# Changing a nanobody against ribosomal protein L16

The target was bacterial 50S ribosomal protein L16, a component of the large ribosomal subunit. The site consisted mainly of strands and neighbouring loops, with a small contribution from a helix.

Target sequence: MQSLEAGWITARQIEATRRAITRYIRRGGQVWIRIFPDKPITKKPAETRQGGGKGAPEEWVAVVRRGRIMFEIGGVTPEAAKEAMRLASYKMPVKTRFVARDIPVVAEETEVEEAE

Starting nanobody (VHH): EVQLVESGGGLVQPGGSLRLSCAASGRTISTLVMAWFRQAPGQEREFVAGISPDGDLTLYADSVRGRFTNSRDNSKNTLYLQMNSLRAEDTAVYYCAAQEYTPNLRVVSSRSYTYWGQGTLVTVSS

All structures and effects on binding described here were computational predictions, not measurements. Numbering runs sequentially along each chain rather than by an antibody scheme.

In the starting model, the target's Trp8 touched all three binding loops of the nanobody: Val33 in CDR1, Ser52, Leu57 and Leu59 in CDR2, and Val107 in CDR3. The binder's Tyr101 and Asn104 hydrogen-bonded to target Glu59 and Gln13 respectively, and its Arg106 formed a salt bridge with target Glu5.

## Trial 1: L57T, V108A

With L57T in CDR2 and V108A in CDR3, the design ranked about level with the start. Leu57 had rested against target Trp8, Lys39 and Ile41. Threonine gave up Ile41 but hydrogen-bonded to the backbone of target Pro40. Val108 had covered target Glu5 and Ala6, whereas alanine only grazed Ala6. Gains and losses may have cancelled, and neither change was kept.

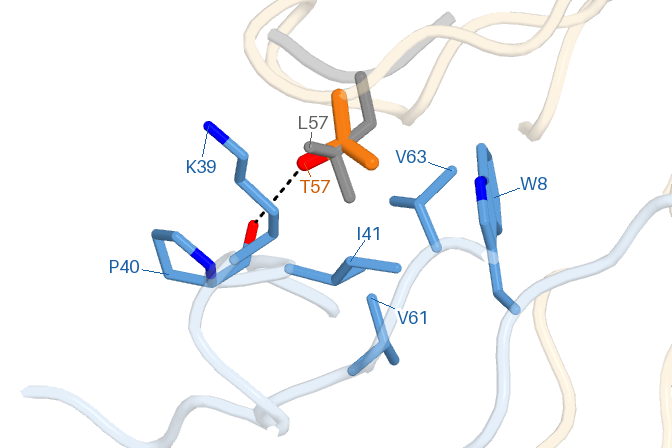
L57T, with the old side chain in gray, the new in orange, and target residues including Trp8, Lys39, Pro40 and Ile41 in blue. In every panel, a dashed line is a polar contact in that particular model; the text counts only contacts that most of the models share.

## Trial 2: L57F, L59Y

The CDR2 changes L57F and L59Y ranked far lower. Both leucines had contacted target Trp8, with Leu59 also lying over target Ala6 and Gly7. The variant could not be placed reliably. Aromatic rings may have been too bulky here, though neither was tested alone.

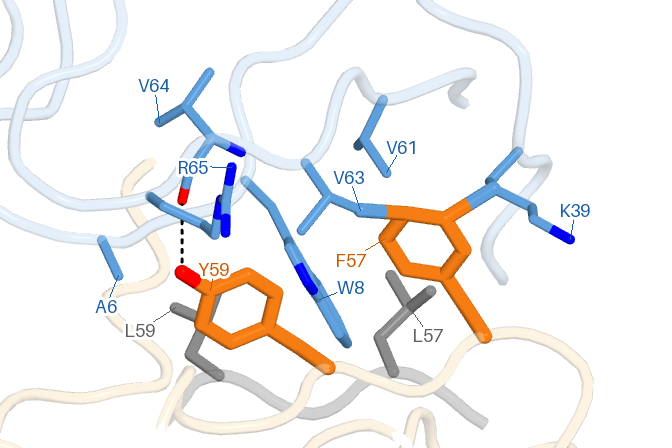
L57F and L59Y near target Ala6, Trp8, Lys39 and Val63.

## Trial 3: L57V

L57V left the ranking essentially unchanged, so the start remained the running best. The shorter valine retained target Trp8 and Lys39 but lost Ile41, which binder Ser52 picked up, while binder Pro53 reached target Lys43. Leucine's full length appeared dispensable.

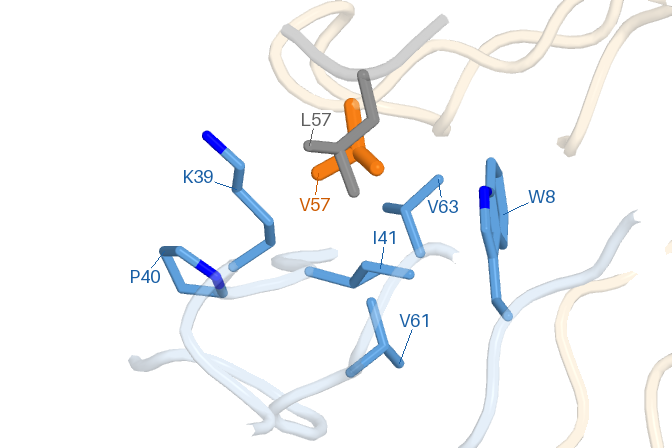
L57V beside target Trp8, Lys39 and Ile41.

## Trial 4: D54A, L57T

Together, D54A and L57T ranked higher, and this CDR2 variant became the running best. Ala54 settled against target Thr42, which the aspartate had only brushed. Thr57 kept leucine's contacts and added a hydrogen bond to the target's Pro40 backbone. Between them, binder Asp56 now leaned on Pro40 and hydrogen-bonded to both the backbone and side chain of Thr42.

Removing a negative charge near Asp56 may have helped the loop seat. Since L57T had previously been paired with V108A, neither change could take sole credit.

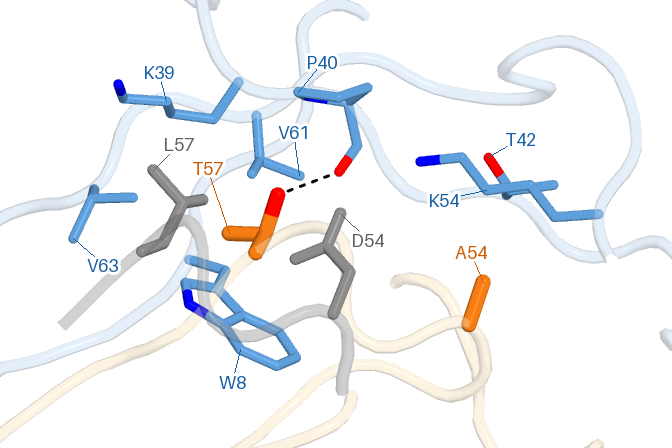
D54A and L57T with target Trp8, Lys39, Pro40 and Thr42.

## Trial 5: L105R

L105R, in CDR3, ranked far below the running best. Leu105 had made only glancing contact with target Pro93, and the variant had no dependable binding geometry. The contacts did not explain so large a drop.

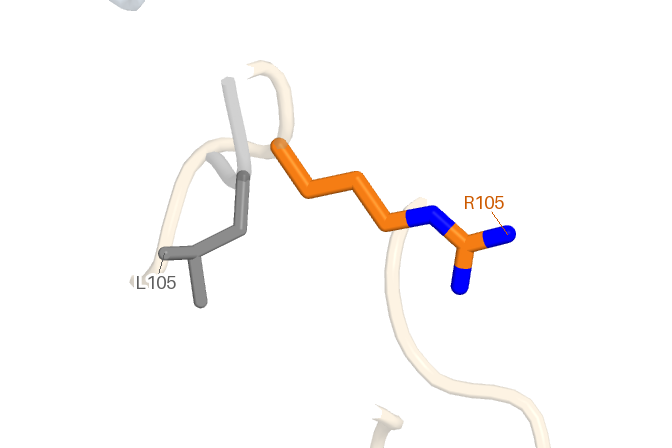
L105R overlaid on the earlier design's pose, with no target residue close enough to draw.

## Trial 6: V108H

The design carrying V108H ranked far lower. Valine had fitted against target Glu5 and Ala6, while histidine left the complex uncertain. Its larger, more polar ring may not have suited such a close approach to the target loop.

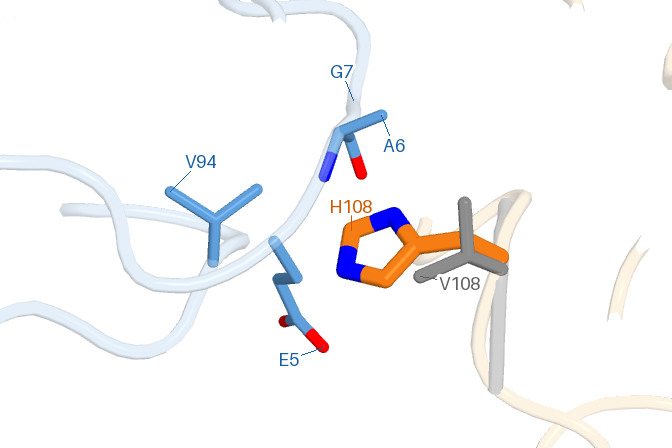
V108H on the earlier pose, near target Glu5, Ala6 and Gly7.

## Trial 7: S52R

S52R, in CDR2, sent the design far down the ranking. Ser52 had sat against target Trp8, and no convincing arrangement emerged with arginine. A long, charged side chain probably fitted poorly among the binder residues gathered around that ring.

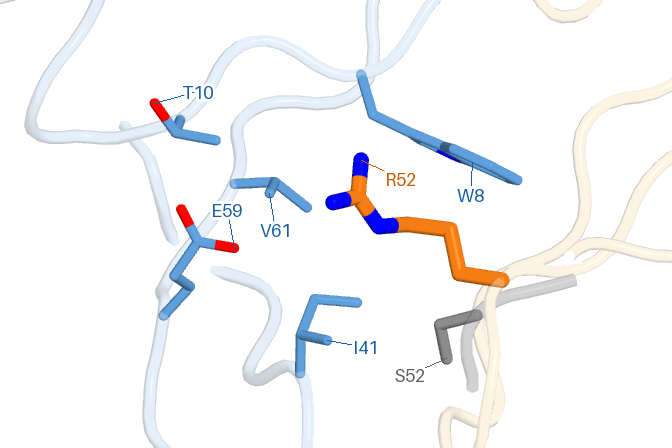
S52R with target Trp8, Thr10, Ile41 and Glu59.

## Trial 8: A54V, D56Y, N104W, R106Y

A combination of A54V, D56Y, N104W and R106Y ranked far lower. It enlarged the alanine beside target Thr42 and put aromatics in place of the side chains that had bonded to target Thr42, Gln13 and Glu5. No trustworthy complex resulted. Losing those polar links was a plausible cause, but the changes could not be separated.

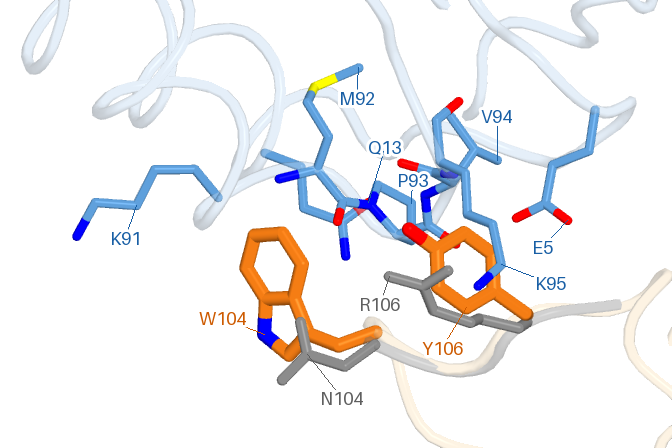
N104W and R106Y on the earlier pose, near target Glu5, Gln13, Pro93 and Lys95.

## Trial 9: A54V, T58S, Y101F, R106G

A54V, T58S, Y101F and R106G together ranked far below the running best. Phenylalanine lacked the hydroxyl with which Tyr101 could bond to target Glu59, and glycine could not replace Arg106's salt bridge to target Glu5. In CDR2, Ala54 had met target Thr42, while Thr58 had only skimmed target Trp8 and Val63. With the variant's placement unresolved, any of these changes could have contributed.

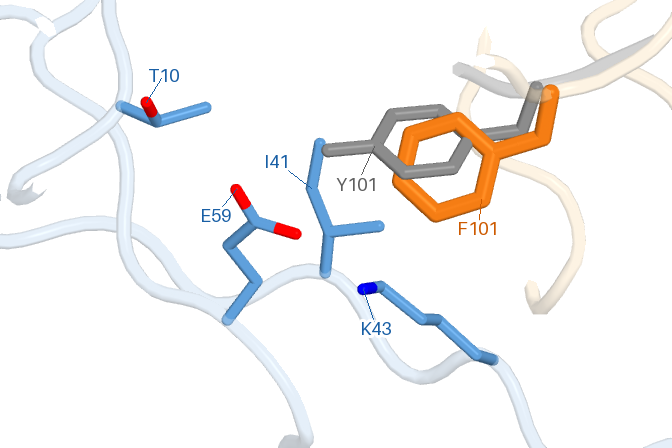
Y101F on the earlier pose, beside target Ile41, Lys43 and Glu59.

## Trial 10: D56P, Y101M

Pairing D56P with Y101M gave a far lower rank. Asp56 had hydrogen-bonded to target Thr42, and Tyr101 had lain against target Ile41 and Lys43 while bonding to Glu59. Neither proline nor methionine offered equivalent polar groups, which might explain why no clear binding mode emerged.

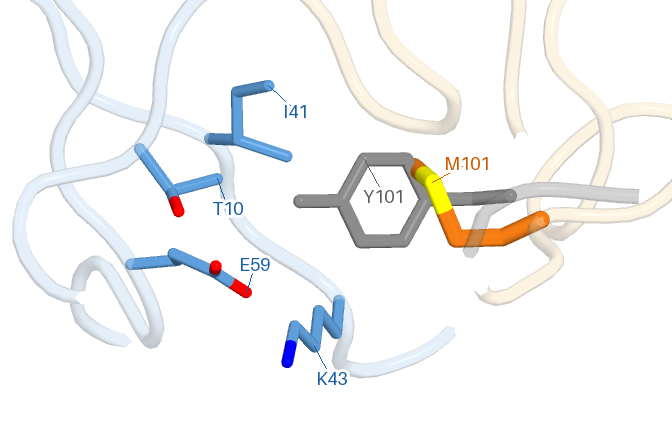
Y101M on the earlier pose, with target Thr10, Ile41, Lys43 and Glu59.

## Trial 11: S52N

On its own, S52N ranked far lower. Serine's contact with target Trp8 gave way to an uncertain model. Asparagine is neutral and only modestly larger, so this result and S52R together pointed to a constraint of size or shape more than charge.

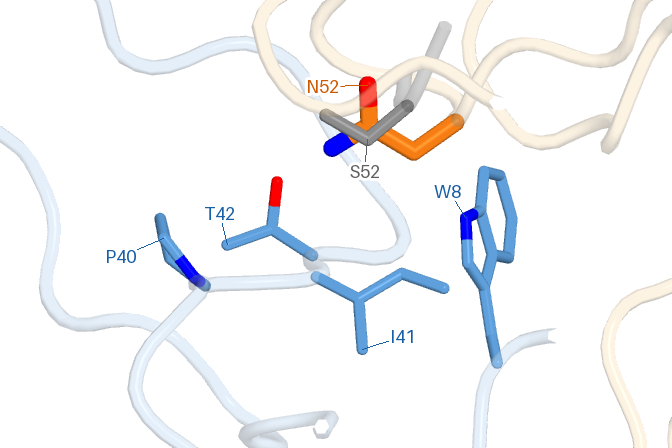
S52N near target Trp8, Pro40, Ile41 and Thr42.

## Trial 12: I51T, A54Q, D56Y, T57W

The CDR2 set I51T, A54Q, D56Y and T57W ranked far lower. Ile51 had scarcely reached target Trp8, but Ala54, Asp56 and Thr57 had followed the target closely from Lys39 to Thr42. The variant found no reliable fit, perhaps because bulkier side chains disrupted this hydrogen-bonded stretch.

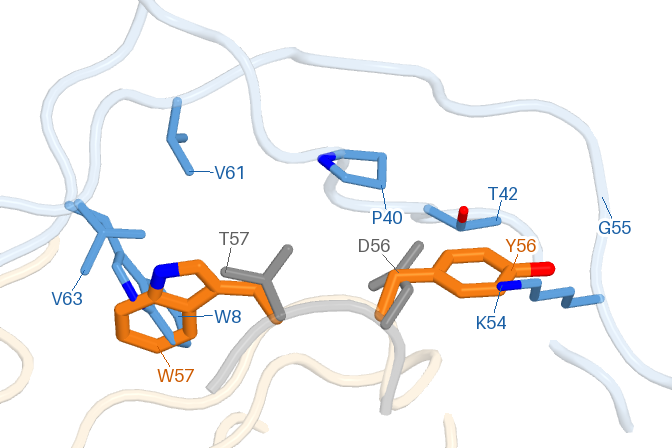
D56Y and T57W on the earlier pose, near target Trp8, Pro40 and Thr42.

## Trial 13: Q99N

Q99N, in CDR3, ranked higher and joined D54A and L57T in the running best. Neither glutamine nor asparagine touched the target consistently, so direct contacts offered no explanation. The shorter amide may have influenced the loop's shape.

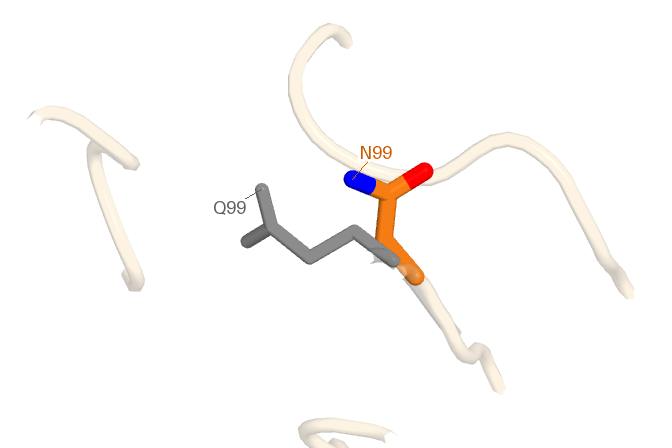
Q99N, with no target residue close enough to draw.

## Trial 14: I51V, S52G, L59M, L105G

With I51V, S52G, L59M and L105G, the design ranked far lower. Ser52 had been touching target Trp8 and Ile41, whereas glycine kept only a faint contact with Trp8. Met59 preserved leucine's contacts and added target Val63, binder Thr57 gained target Ile41, and binder positions 51 and 105 stayed marginal. Lost packing at 52, or extra flexibility from the glycines, may have outweighed the additions.

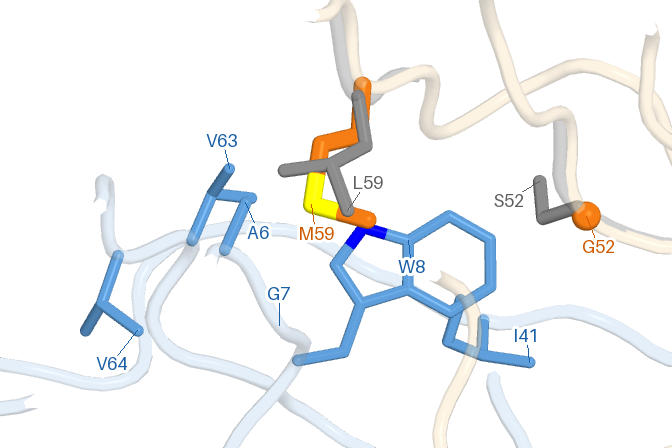
S52G and L59M with target Ala6, Trp8, Ile41 and Val63.

## Trial 15: T28S, L32Y, T102N, V108A

T28S and L32Y in CDR1, combined with T102N and V108A in CDR3, ranked higher, and all were carried forward. Binder positions 28, 32 and 102 had no persistent target contact before or after. Ala108 stayed against target Ala6 but released Glu5, while binder Tyr101 gained packing against target Glu59. A subtle repositioning of the loops was possible, but no individual change could be credited.

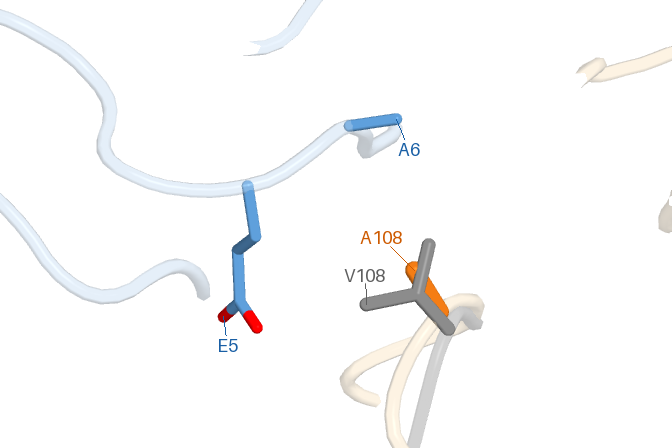
V108A beside target Glu5 and Ala6.

## Trial 16: S52L, L59K

S52L with L59K ranked far below the running best. Serine had nestled against target Trp8 and Ile41, and Leu59 against target Ala6, Gly7 and Trp8. The new complex was poorly defined. Crowding at 52 would agree with the earlier trials, and lysine may also have brought a charge onto a nonpolar patch.

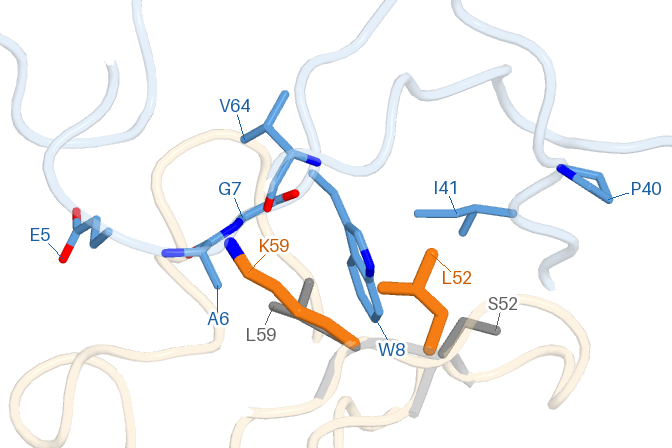
S52L and L59K on the earlier pose, near target Ala6, Gly7, Trp8 and Ile41.

## Trial 17: Y101N, R106N

The CDR3 pair Y101N and R106N ranked far lower. Tyr101 had touched target Ile41 and bonded to Glu59, and Arg106 had paired with target Glu5. The asparagines were probably too short to do the same, although the model was too uncertain to show it.

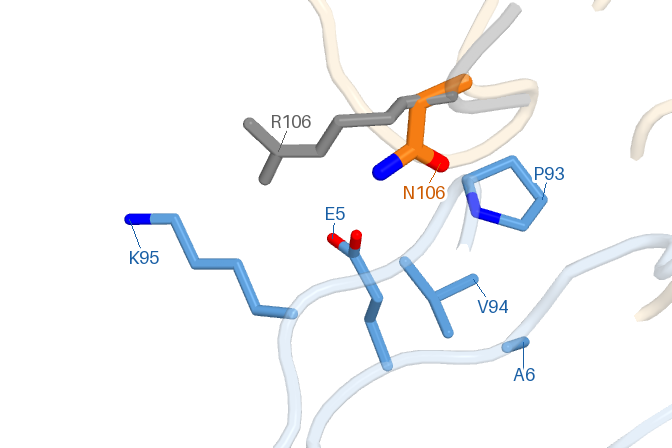
R106N on the earlier pose, near target Glu5, Pro93 and Lys95.

## Trial 18: R106V

R106V alone ranked far lower. Arginine had bridged to target Glu5 and lain against target Lys95, despite sharing that lysine's charge. Valine only brushed target Glu5, Ala6, Pro93 and Val94. Farther away, binder Asp56 lost its packing with target Ile41, and binder Leu59 with target Trp8. This suggested that arginine's reach and charge helped position the wider interface.

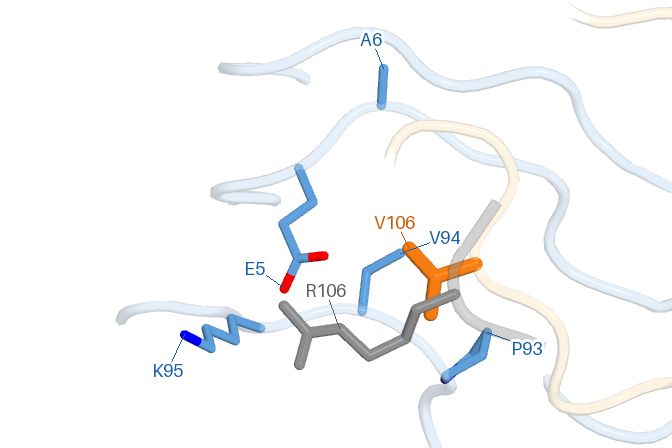
R106V with target Glu5, Ala6, Pro93, Val94 and Lys95.

## The final design

The overall best came from trial 15 and carried T28S, L32Y, D54A, L57T, Q99N, T102N and V108A. It ranked far higher than the start, and its interface was predicted with moderate confidence.

Final sequence: EVQLVESGGGLVQPGGSLRLSCAASGRSISTYVMAWFRQAPGQEREFVAGISPAGDTTLYADSVRGRFTNSRDNSKNTLYLQMNSLRAEDTAVYYCAANEYNPNLRVASSRSYTYWGQGTLVTVSS

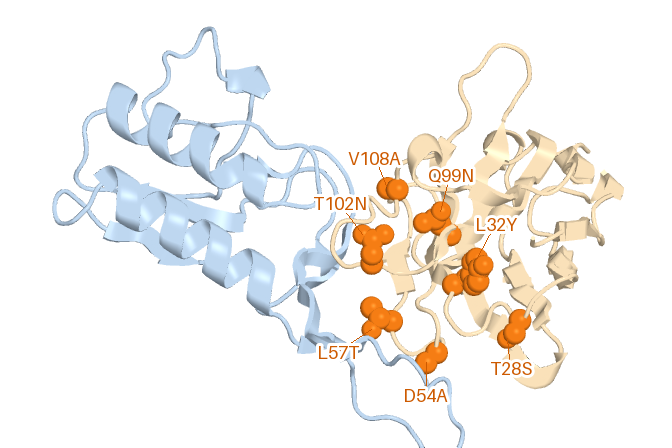
The whole final complex, with the target in pale blue, the binder in pale orange and side chains that differ from the start as orange spheres.

## What this target wants from a binder

The predictions favored compact, mostly nonpolar side chains around target Trp8, supplied by binder Val33, Ser52, Thr57, Leu59 and Val107. Along target Pro40 to Thr42, they favored a small Ala54 together with the short hydrogen-bonding side chains of Asp56 and Thr57.

In CDR3, the clearest preference was for a long, positive Arg106 facing target Glu5. Binder Tyr101 and Asn104 provided hydrogen bonds to target Glu59 and Gln13, although neither was changed in isolation. Position 108 accommodated valine or alanine, and Q99N showed that a residue without steady target contact could matter too.

The predictions argued against larger side chains at binder position 52, arginine at 105, valine at 106 and histidine at 108. On the weaker evidence of combined changes, they also disfavored glycine at 52, aromatics at 56, 57 and 59, and lysine at 59.